Substitutions in an antibody Fv designed against DnaA

The target was the chromosomal replication initiator DnaA from Sphingopyxis, modelled with this sequence: MTASPLDPRQLARDADAPLAVVRFLFAAAEDDPTLVRLIRGGALDQETVKLRRAIILVSKLHAYASLPQIGRALNRDHSSIQRSLNEAIQMLVEDASFRALCRQIVQTCARFRSAA

The starting Fv, numbered sequentially along each chain, was: VH: EVQLLESGGGLVQPGGSLRLSCAASGFTVEYTIMSWVRQAPGKGLEWVSAINEEDGNTYYADSVKGRFTISRDNSKNTLYLQMNSLRAEDTAVYYCAKSFPFRPLFRFWGQGTLVTVSS VL: DIVMTQSPDSLAVSLGERATINCKSSQSLLSSKNKRNFLAWYQQKPGQPPKLLIYWADIRKSGVPDRFSGSGSGTDFTLTISSLQAEDVAVYYCQQDYEYPTTFGQGTKVEIK

The predicted pose of the binder on its target:
């Protein structure tokens, strides 16, 4: 699991998480396994927090994933996911760059779905 | 999968104009911080300009303010640099760069296009 | 504007030996808000565009060999190549992404001694 590069399908199996959520995670990380590990870790910088929030929001809106399912993909408990989702909803209203990130994640994964 | 292809470079006289293009694929330019970075022959890297995701706010290095204009055409997924009032010191390879979200951190670069400003 | 100064301008190192490149910024690159240093390192080989190696001072981009590491905080940063290989011959640039205008160091050329 800590070896690089990570495969989305393997991560989804290992975490018992929906592949769709893991694909959003990889899209947000621009397929960089190092950034995937950072996002799934404890980093609290603004940029990483925004990436997590975007993944959570998009997973809820576009994959209809449960909070526990998203939590397993991001290595977080579901109460943490709920707090981040609430913050993401507010950020979607207030932050143009955050909206752009969310749209980019969805667009990227639409291309993957077509290619798979 | 991310690809950036610059074009439009060439030889131009001082005072002339040139428009560079950067055709992008594998991501959506509108949702991305995009930059131009240049490198004069035998010299280091110099950031030239950026355009922000979605709202399209633009930023310029002091050396090019008032002369260069960054823009994009979202329907063509293409970034542009309009260069006016060119000077010899603008001679460089011009790179198109895709940034990390929220920051001008250049994760992907094109191959560059050469601009030569000479009499 | 934040001025980025690298040292040395050029460096000759025997194969398998350690190469050390320093970068100093005229202002702190440490975000007080989130404890992140906004400093990146790039490698550029002749005839090629630059390639990102390290971001946020110490995060190695995927695919970059373990012999590359970044360290430092605030105004003083270091790129270390622990055991120089032939393919590491290149010019290395530091870059601050703390504020616009984003700026680069002047570059350090690394050669085999």
């Amino acid at each position: 699991m800590t070896a690089s590069p990570l495969d989305p399908r393997q991560l989804a199996r290992d975490a018992d998480a929906p592949l769709a959520v893991v694909r959003f995670l990889f899209a947000a990380a621009e397929d960089d396994p190092t950034l995937v590990r950072l996002i799934r870790g404890g980093a609290l910088d603004q940029e990483t927090v925004k990436l997590r929030r975007a993944i959570i929001l998009v997973s809820k809106l576009h994959a209809y994933a449960s909070l526990p399912q998203i939590g397993r993909a991001l290595n977080r408990d579901h109460s943490s996911i709920q707090r981040s989702l609430n913050e993401a909803i507010q950020m979607l209203v207030e932050d143009a760059s955050f909206r752009a990130l969310c749209r980019q994640i969805v667009q990227t994964c639409a291309r993957f779905r077509s290619a798979a | 999968e991310v690809q950036l292809l610059e074009s439009g470079g060439g030889l131009v006289q001082p005072g002339g104009s040139l428009r560079l293009s950067c055709a992008a694929s594998g991501f959506t330019v509108e949702y991305t911080i995009m930059s131009w970075v240049r490198q004069a022959p035998g010299k280091g890297l110099e950031w030239v300009s950026a355009i922000n995701e979605e709202d399209g706010n633009t930023y310029y290095a002091d050396s090019v303010k008032g002369r260069f204009t960054i823009s994009r055409d979202n329907s063509k997924n293409t970034l542009y640099l309009q260069m006016n009032s060119l000077r010899a010191e603008d001679t460089a390879v011009y790179y198109c760069a895709k940034s990390f979200p929220f920051r001008p951190l250049f994760r992907f670069w094109g191959q560059g296009t050469l601009v030569t400003v000479s009499s | 504007d934040i001025v980025m100064t690298q040292s040395p301008d050029s460096l000759a190192v025997s194969l398998g030996e350690r190469a050390t490149i320093n970068c100093k910024s005229s202002q702190s690159l440490l975000s007080s808000k989130n404890k992140r240093n906004f400093l990146a390192w790039y490698q550029q080989k002749p005839g090629q565009p630059p390639k990102l190696l390290i971001y946020w001072a110490d995060i190695r981009k995927s695919g970059v060999p373990d012999r590359f590491s970044g360290s430092g905080s605030g105004t003083d940063f270091t790129l270390t190549i622990s055991s120089l290989q032939a393919e590491d011959v290149a010019v290395y640039y530091c870059q601050q992404d703390y504020e616009y205008p984003t700026t680069f160091g002047q570059g350090t050329k690394v050669e085999i001694k």

Both the structures and the changes in binding were predicted by computation, not measured in the laboratory.

The first variant carried heavy R103S. In the starting design, this CDR-H3 arginine lay against target Glu47 and formed a salt bridge with it. With R103S applied, predicted binding was greatly reduced, and the starting sequence remained the working design. The variant could not be placed reliably on the target. Serine has neither the charge nor the reach of arginine, so loss of the salt bridge was a likely cause.

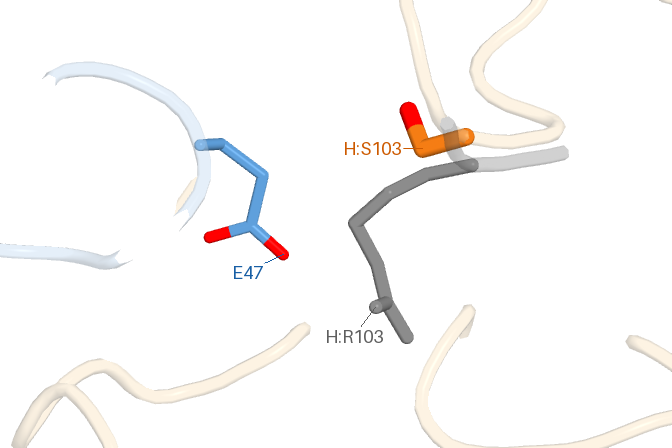
Heavy R103S overlaid on the earlier pose, with the old side chain in gray, the new one in orange and target Glu47 in blue. These views use one predicted model apiece and draw its polar contacts as dashes; only those that persist from model to model count as bonds in the text.

The next variant combined heavy F27I+Y31V+K98H with light S62E. Heavy Phe27 had grazed target Gln104 and Arg111, and heavy Tyr31 had covered target Ala100, Arg103 and Gln104. Heavy Lys98 had formed a salt bridge with target Glu30, and light Ser62 had rested on target Pro33. Once these substitutions were made, the Fv was predicted to bind far more loosely, and they were dropped. No dependable binding geometry emerged. Losing the tyrosine ring or the lysine charge could have contributed, but no single substitution could be blamed.

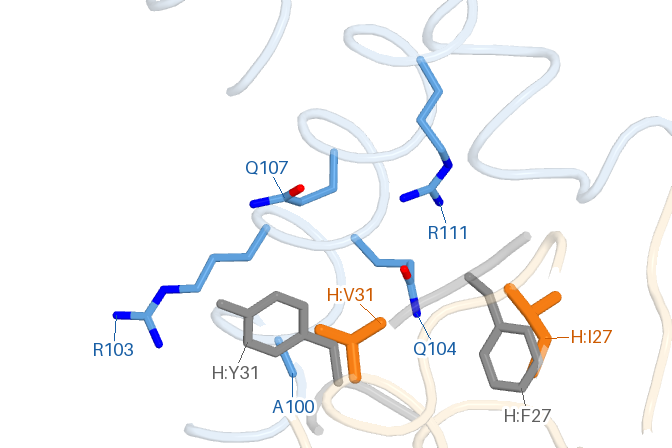
Heavy F27I+Y31V overlaid on the earlier pose, with target Ala100, Arg103, Gln104, Gln107 and Arg111.

Light S62G removed the CDR-L2 side chain that rested on target Pro33. This variant was the stronger predicted binder and became the working design. Light Gly62 formed a backbone hydrogen bond with target Asp32. The flexibility of glycine may have let the main chain approach this target loop more closely.

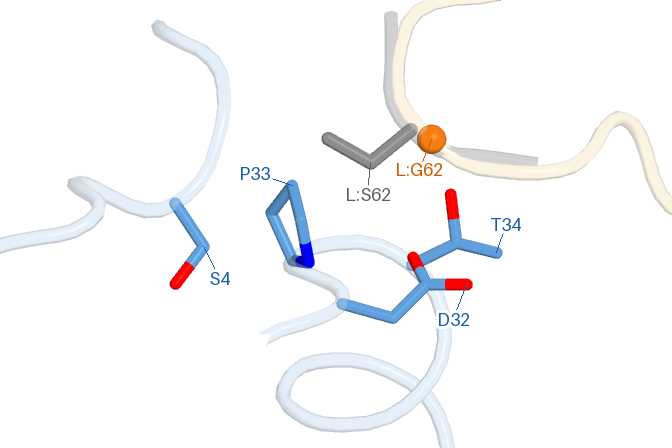
Light S62G with target Ser4, Asp32, Pro33 and Thr34.

Light Y55F removed the hydroxyl from a framework tyrosine that had only brushed target Asp32, Thr34, Leu35 and Leu38. Relative to the working design, computed binding improved, and the substitution was kept. Light Phe55 settled against target Leu35, suggesting that a ring without a polar group better suited this hydrophobic helix residue.

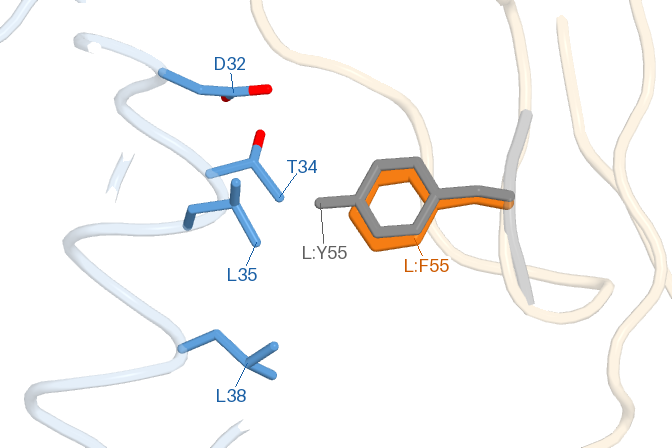
Light Y55F with target Asp32, Thr34, Leu35 and Leu38.

Light I59V shortened a CDR-L2 residue in marginal contact with target Thr34. The substitution was roughly binding-neutral in the prediction, and the working design was left as it was. The valine skimmed target Thr34 and Leu38. Neither side chain was closely engaged, which probably explained why one methyl group mattered little.

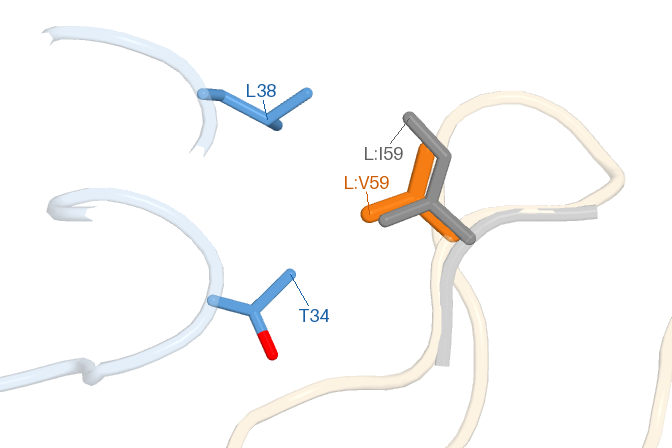
Light I59V with target Thr34 and Leu38.

Heavy E53H+F100W was then combined with light F38L+I59V. Heavy Glu53 in CDR-H2 had contacted target Ser97 and Ala100, with a hydrogen bond to the serine, and heavy Phe100 in CDR-H3 had leaned on target Leu35. Light Phe38 in CDR-L1 had lain against target Glu47, while light Ile59 had just reached target Thr34. With all four applied, predicted binding was enhanced, and the set was carried forward.

Heavy Trp100 retained target Leu35, extended to target Glu47 and Leu51, and hydrogen-bonded to the glutamate. Heavy His53 kept the neighbours of its predecessor without the hydrogen bond, light Leu38 made no lasting contact, and light Val59 stayed peripheral. Elsewhere, heavy Glu54 gained contact with target Ala100, light Asn34 shifted its packing from target Asp45 and Gln46 to Glu47, and heavy Thr28 lost a hydrogen bond to target Gln107. The larger ring and NH donor of tryptophan offered a plausible explanation, but no variant isolated that substitution, so the gain could be assigned only to the set.

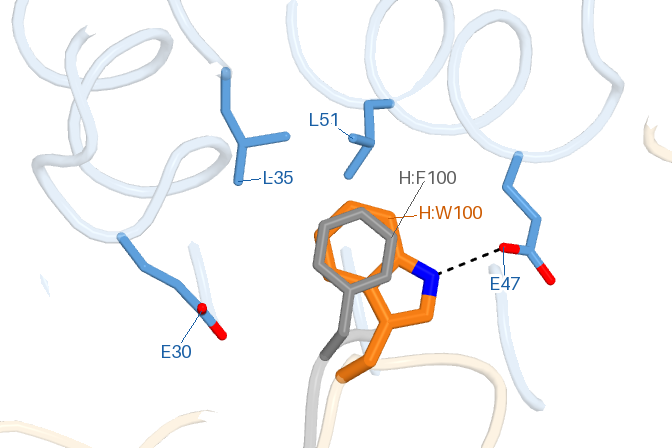
Heavy F100W with target Glu30, Leu35, Glu47 and Leu51.

Heavy F102R replaced a CDR-H3 phenylalanine nestled among target helix residues Glu47, Lys50, Leu51, Ser97 and Leu101. With arginine in place, the Fv was expected to bind much more loosely, and phenylalanine was retained. The modelled complex was too uncertain to assign contacts. A positive charge was probably ill suited to a site lined by two leucines and a lysine.

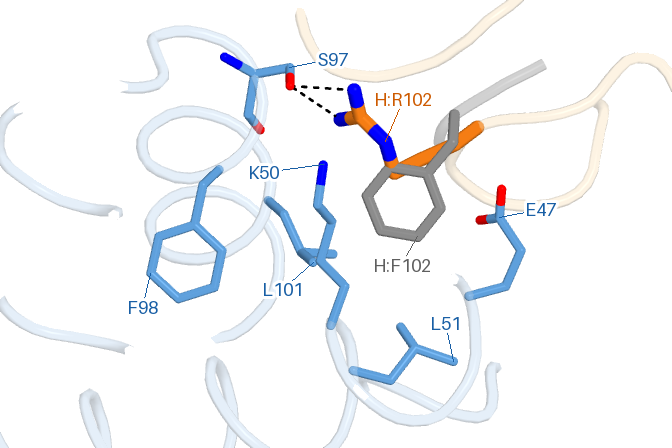
Heavy F102R with target Glu47, Lys50, Leu51, Ser97, Phe98 and Leu101.

Light F55I exchanged the ring lying against target Leu35 for a branched aliphatic side chain. This variant was by far the weaker predicted binder and was set aside. Light Ile55 had no persistent contact with the target. Heavy Trp100 lost its packing and hydrogen bond with target Glu47, and heavy Thr32 lost its hydrogen bond to target Gln104. New polar contacts, including a salt bridge from light Lys61 to target Asp32, did not compensate. Hydrophobicity alone thus seemed insufficient here without the reach and flat shape of the ring.

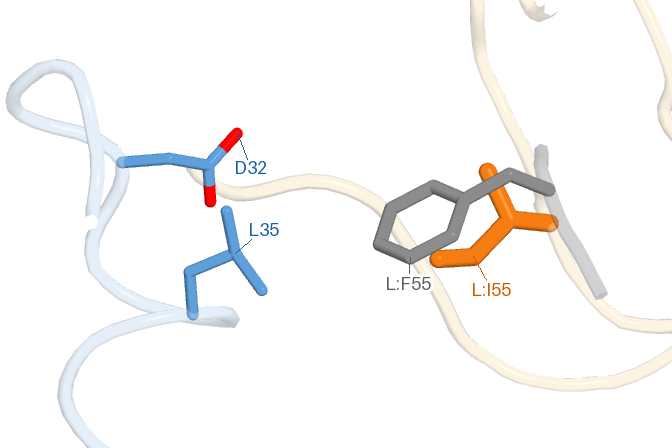
Light F55I with target Asp32 and Leu35.

Heavy F102S put a small polar residue where phenylalanine had met target Glu47, Lys50, Leu51, Ser97 and Leu101. Relative to the working design, modelled binding deteriorated sharply, and the substitution was discarded. The serine hydrogen-bonded to target Lys50 but preserved none of the packing. Heavy Glu54 also lost its contact with target Ala100 and its salt bridge to target Arg103, and heavy Trp100 parted from target Leu51. A hydrogen bond apparently could not replace a ring that filled the site.

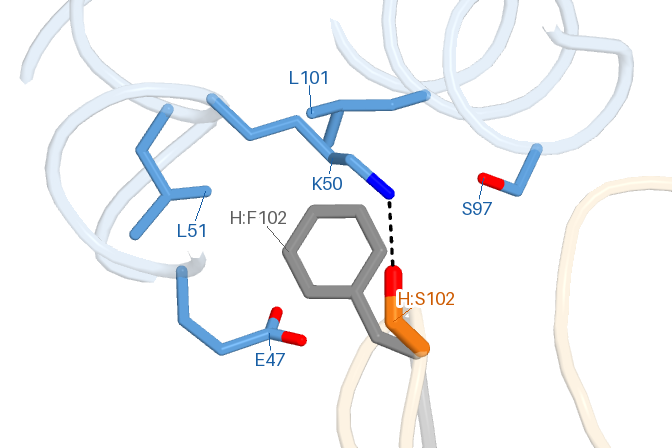
Heavy F102S with target Glu47, Lys50, Leu51, Ser97 and Leu101.

Light W56I replaced a CDR-L2 tryptophan in glancing contact with target Leu38, Asp45, Glu47 and Thr48. It was a predicted loss for binding and was not kept. The isoleucine did not stay in touch with the target, and heavy Trp100 no longer packed against target Glu47. Despite its slight direct contacts, light Trp56 may have helped to support the arrangement around that glutamate.

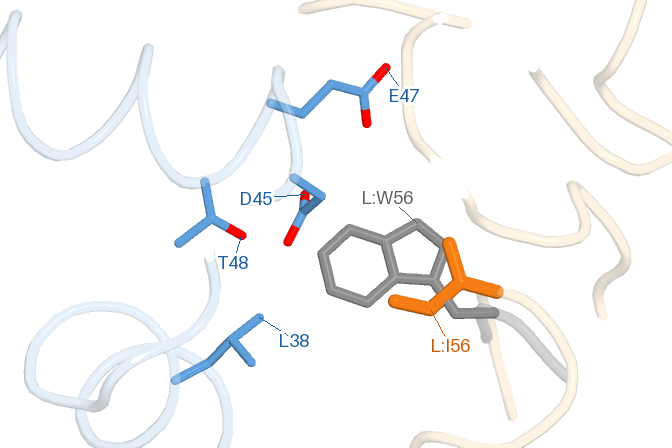
Light W56I with target Leu38, Asp45, Glu47 and Thr48.

Light K35G removed a CDR-L1 side chain that had no regular partner on the target. With K35G applied, predicted binding was essentially maintained, and the working design kept its lysine. Glycine made no sustained contact either, consistent with a position outside the interface.

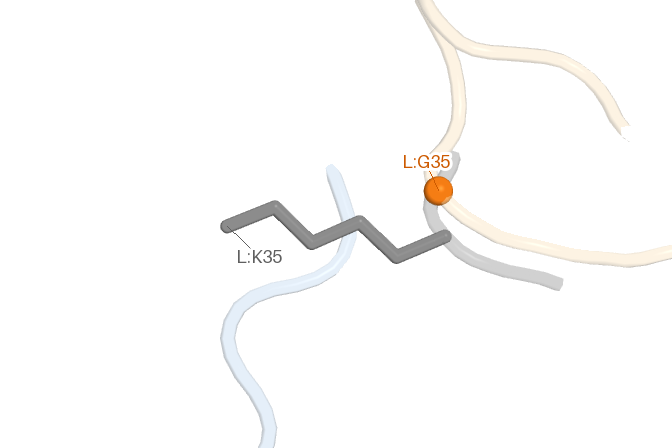
Light K35G, with no target residue near enough to be drawn.

Heavy Y31E introduced an acid in CDR-H1, where tyrosine had covered target Ala100, Arg103 and Gln104. After this substitution, the Fv was predicted to bind more loosely, so tyrosine stayed. The glutamate still touched target Arg103 and Gln104 and formed a salt bridge with the arginine. However, neither it nor heavy Glu54 packed against target Ala100, and heavy Thr32 lost its hydrogen bond to target Gln104. Broad aromatic coverage of this helix appeared to be worth more than an added charge pair.

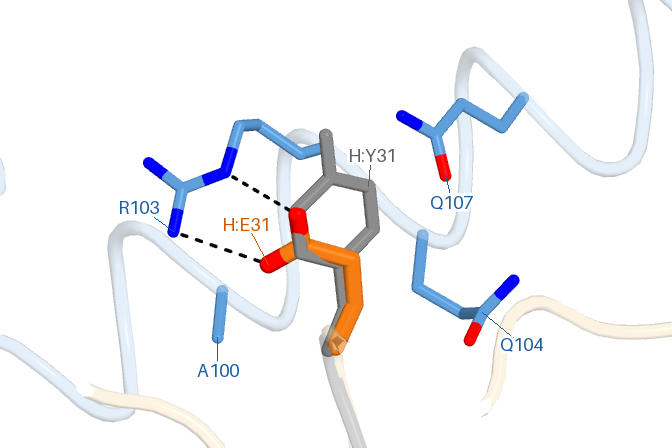
Heavy Y31E with target Ala100, Arg103, Gln104 and Gln107.

Heavy F102W enlarged the ring seated among target Glu47, Lys50, Leu51, Ser97 and Leu101. The variant was computed to be a much weaker binder than the working design and was rejected. The tryptophan kept all these neighbours except Ser97 and hydrogen-bonded to target Glu47. Although heavy His53 and light Trp56 gained contacts, heavy Trp100 lost its hold on target Glu47, and heavy Thr32 lost its hydrogen bond to target Gln104. The larger ring may have crowded the site and competed with heavy Trp100 for the glutamate.

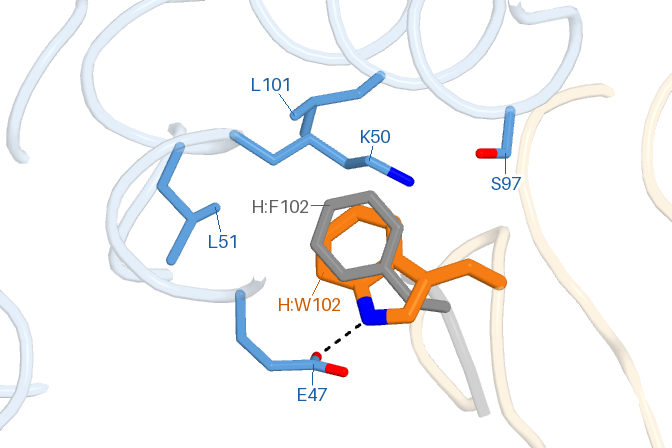
Heavy F102W with target Glu47, Lys50, Leu51, Ser97 and Leu101.

Heavy S99A removed the hydroxyl of a CDR-H3 serine that only grazed target Glu30. It was predicted to be about neutral for binding and was not adopted. Alanine made the same faint contact, suggesting that the hydroxyl contributed little.

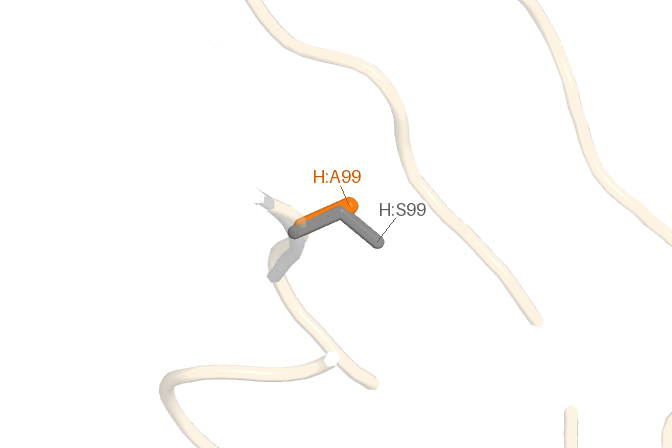
Heavy S99A, with no target residue near enough to be drawn.

The best design overall carried heavy E53H+F100W and light F38L+Y55F+I59V+S62G. It was predicted to bind far better than the starting Fv, and its interface was modelled with confidence. Its sequence was: VH: EVQLLESGGGLVQPGGSLRLSCAASGFTVEYTIMSWVRQAPGKGLEWVSAINHEDGNTYYADSVKGRFTISRDNSKNTLYLQMNSLRAEDTAVYYCAKSWPFRPLFRFWGQGTLVTVSS VL: DIVMTQSPDSLAVSLGERATINCKSSQSLLSSKNKRNLLAWYQQKPGQPPKLLIFWADVRKGGVPDRFSGSGSGTDFTLTISSLQAEDVAVYYCQQDYEYPTTFGQGTKVEIK

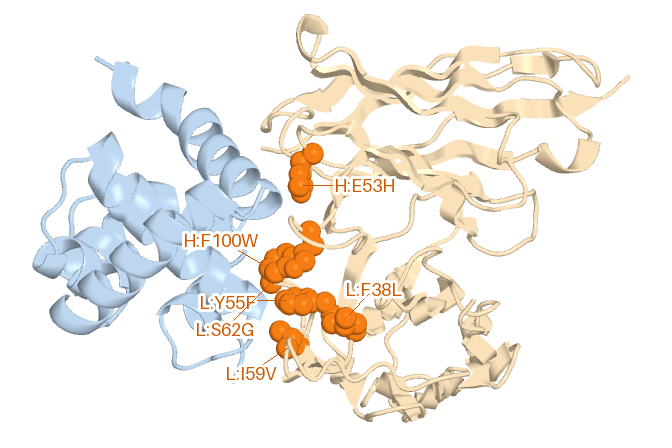
The final complex, with the target in pale blue, the Fv in pale orange and the side chains that differ from the start as orange spheres.

Taken together, the predictions favored closely fitted aromatic side chains on the leucines of the target helices. These were heavy Phe102 against target Leu51 and Leu101, light Phe55 against target Leu35 and, within a combined change, heavy Trp100 spanning target Leu35, Glu47 and Leu51. They also favored keeping heavy Tyr31 over target Ala100, Arg103 and Gln104, bulky light Trp56 at the edge, and light Gly62 for a backbone hydrogen bond to target Asp32.

Around these positions, the favored design met the acidic residues of the target with basic ones. Heavy Arg103 paired with target Glu47, heavy Lys98 with target Glu30, heavy Arg107 with target Glu30 and Asp32, and light Arg36 with target Asp45, although only the first pair was probed on its own. Light positions 35 and 59 and heavy position 99 tolerated the substitutions tried. The predictions argued against a charged, small or larger residue at heavy position 102, against serine at heavy position 103, and against giving up the rings at heavy position 31 or light positions 55 and 56, even where new polar contacts formed in return.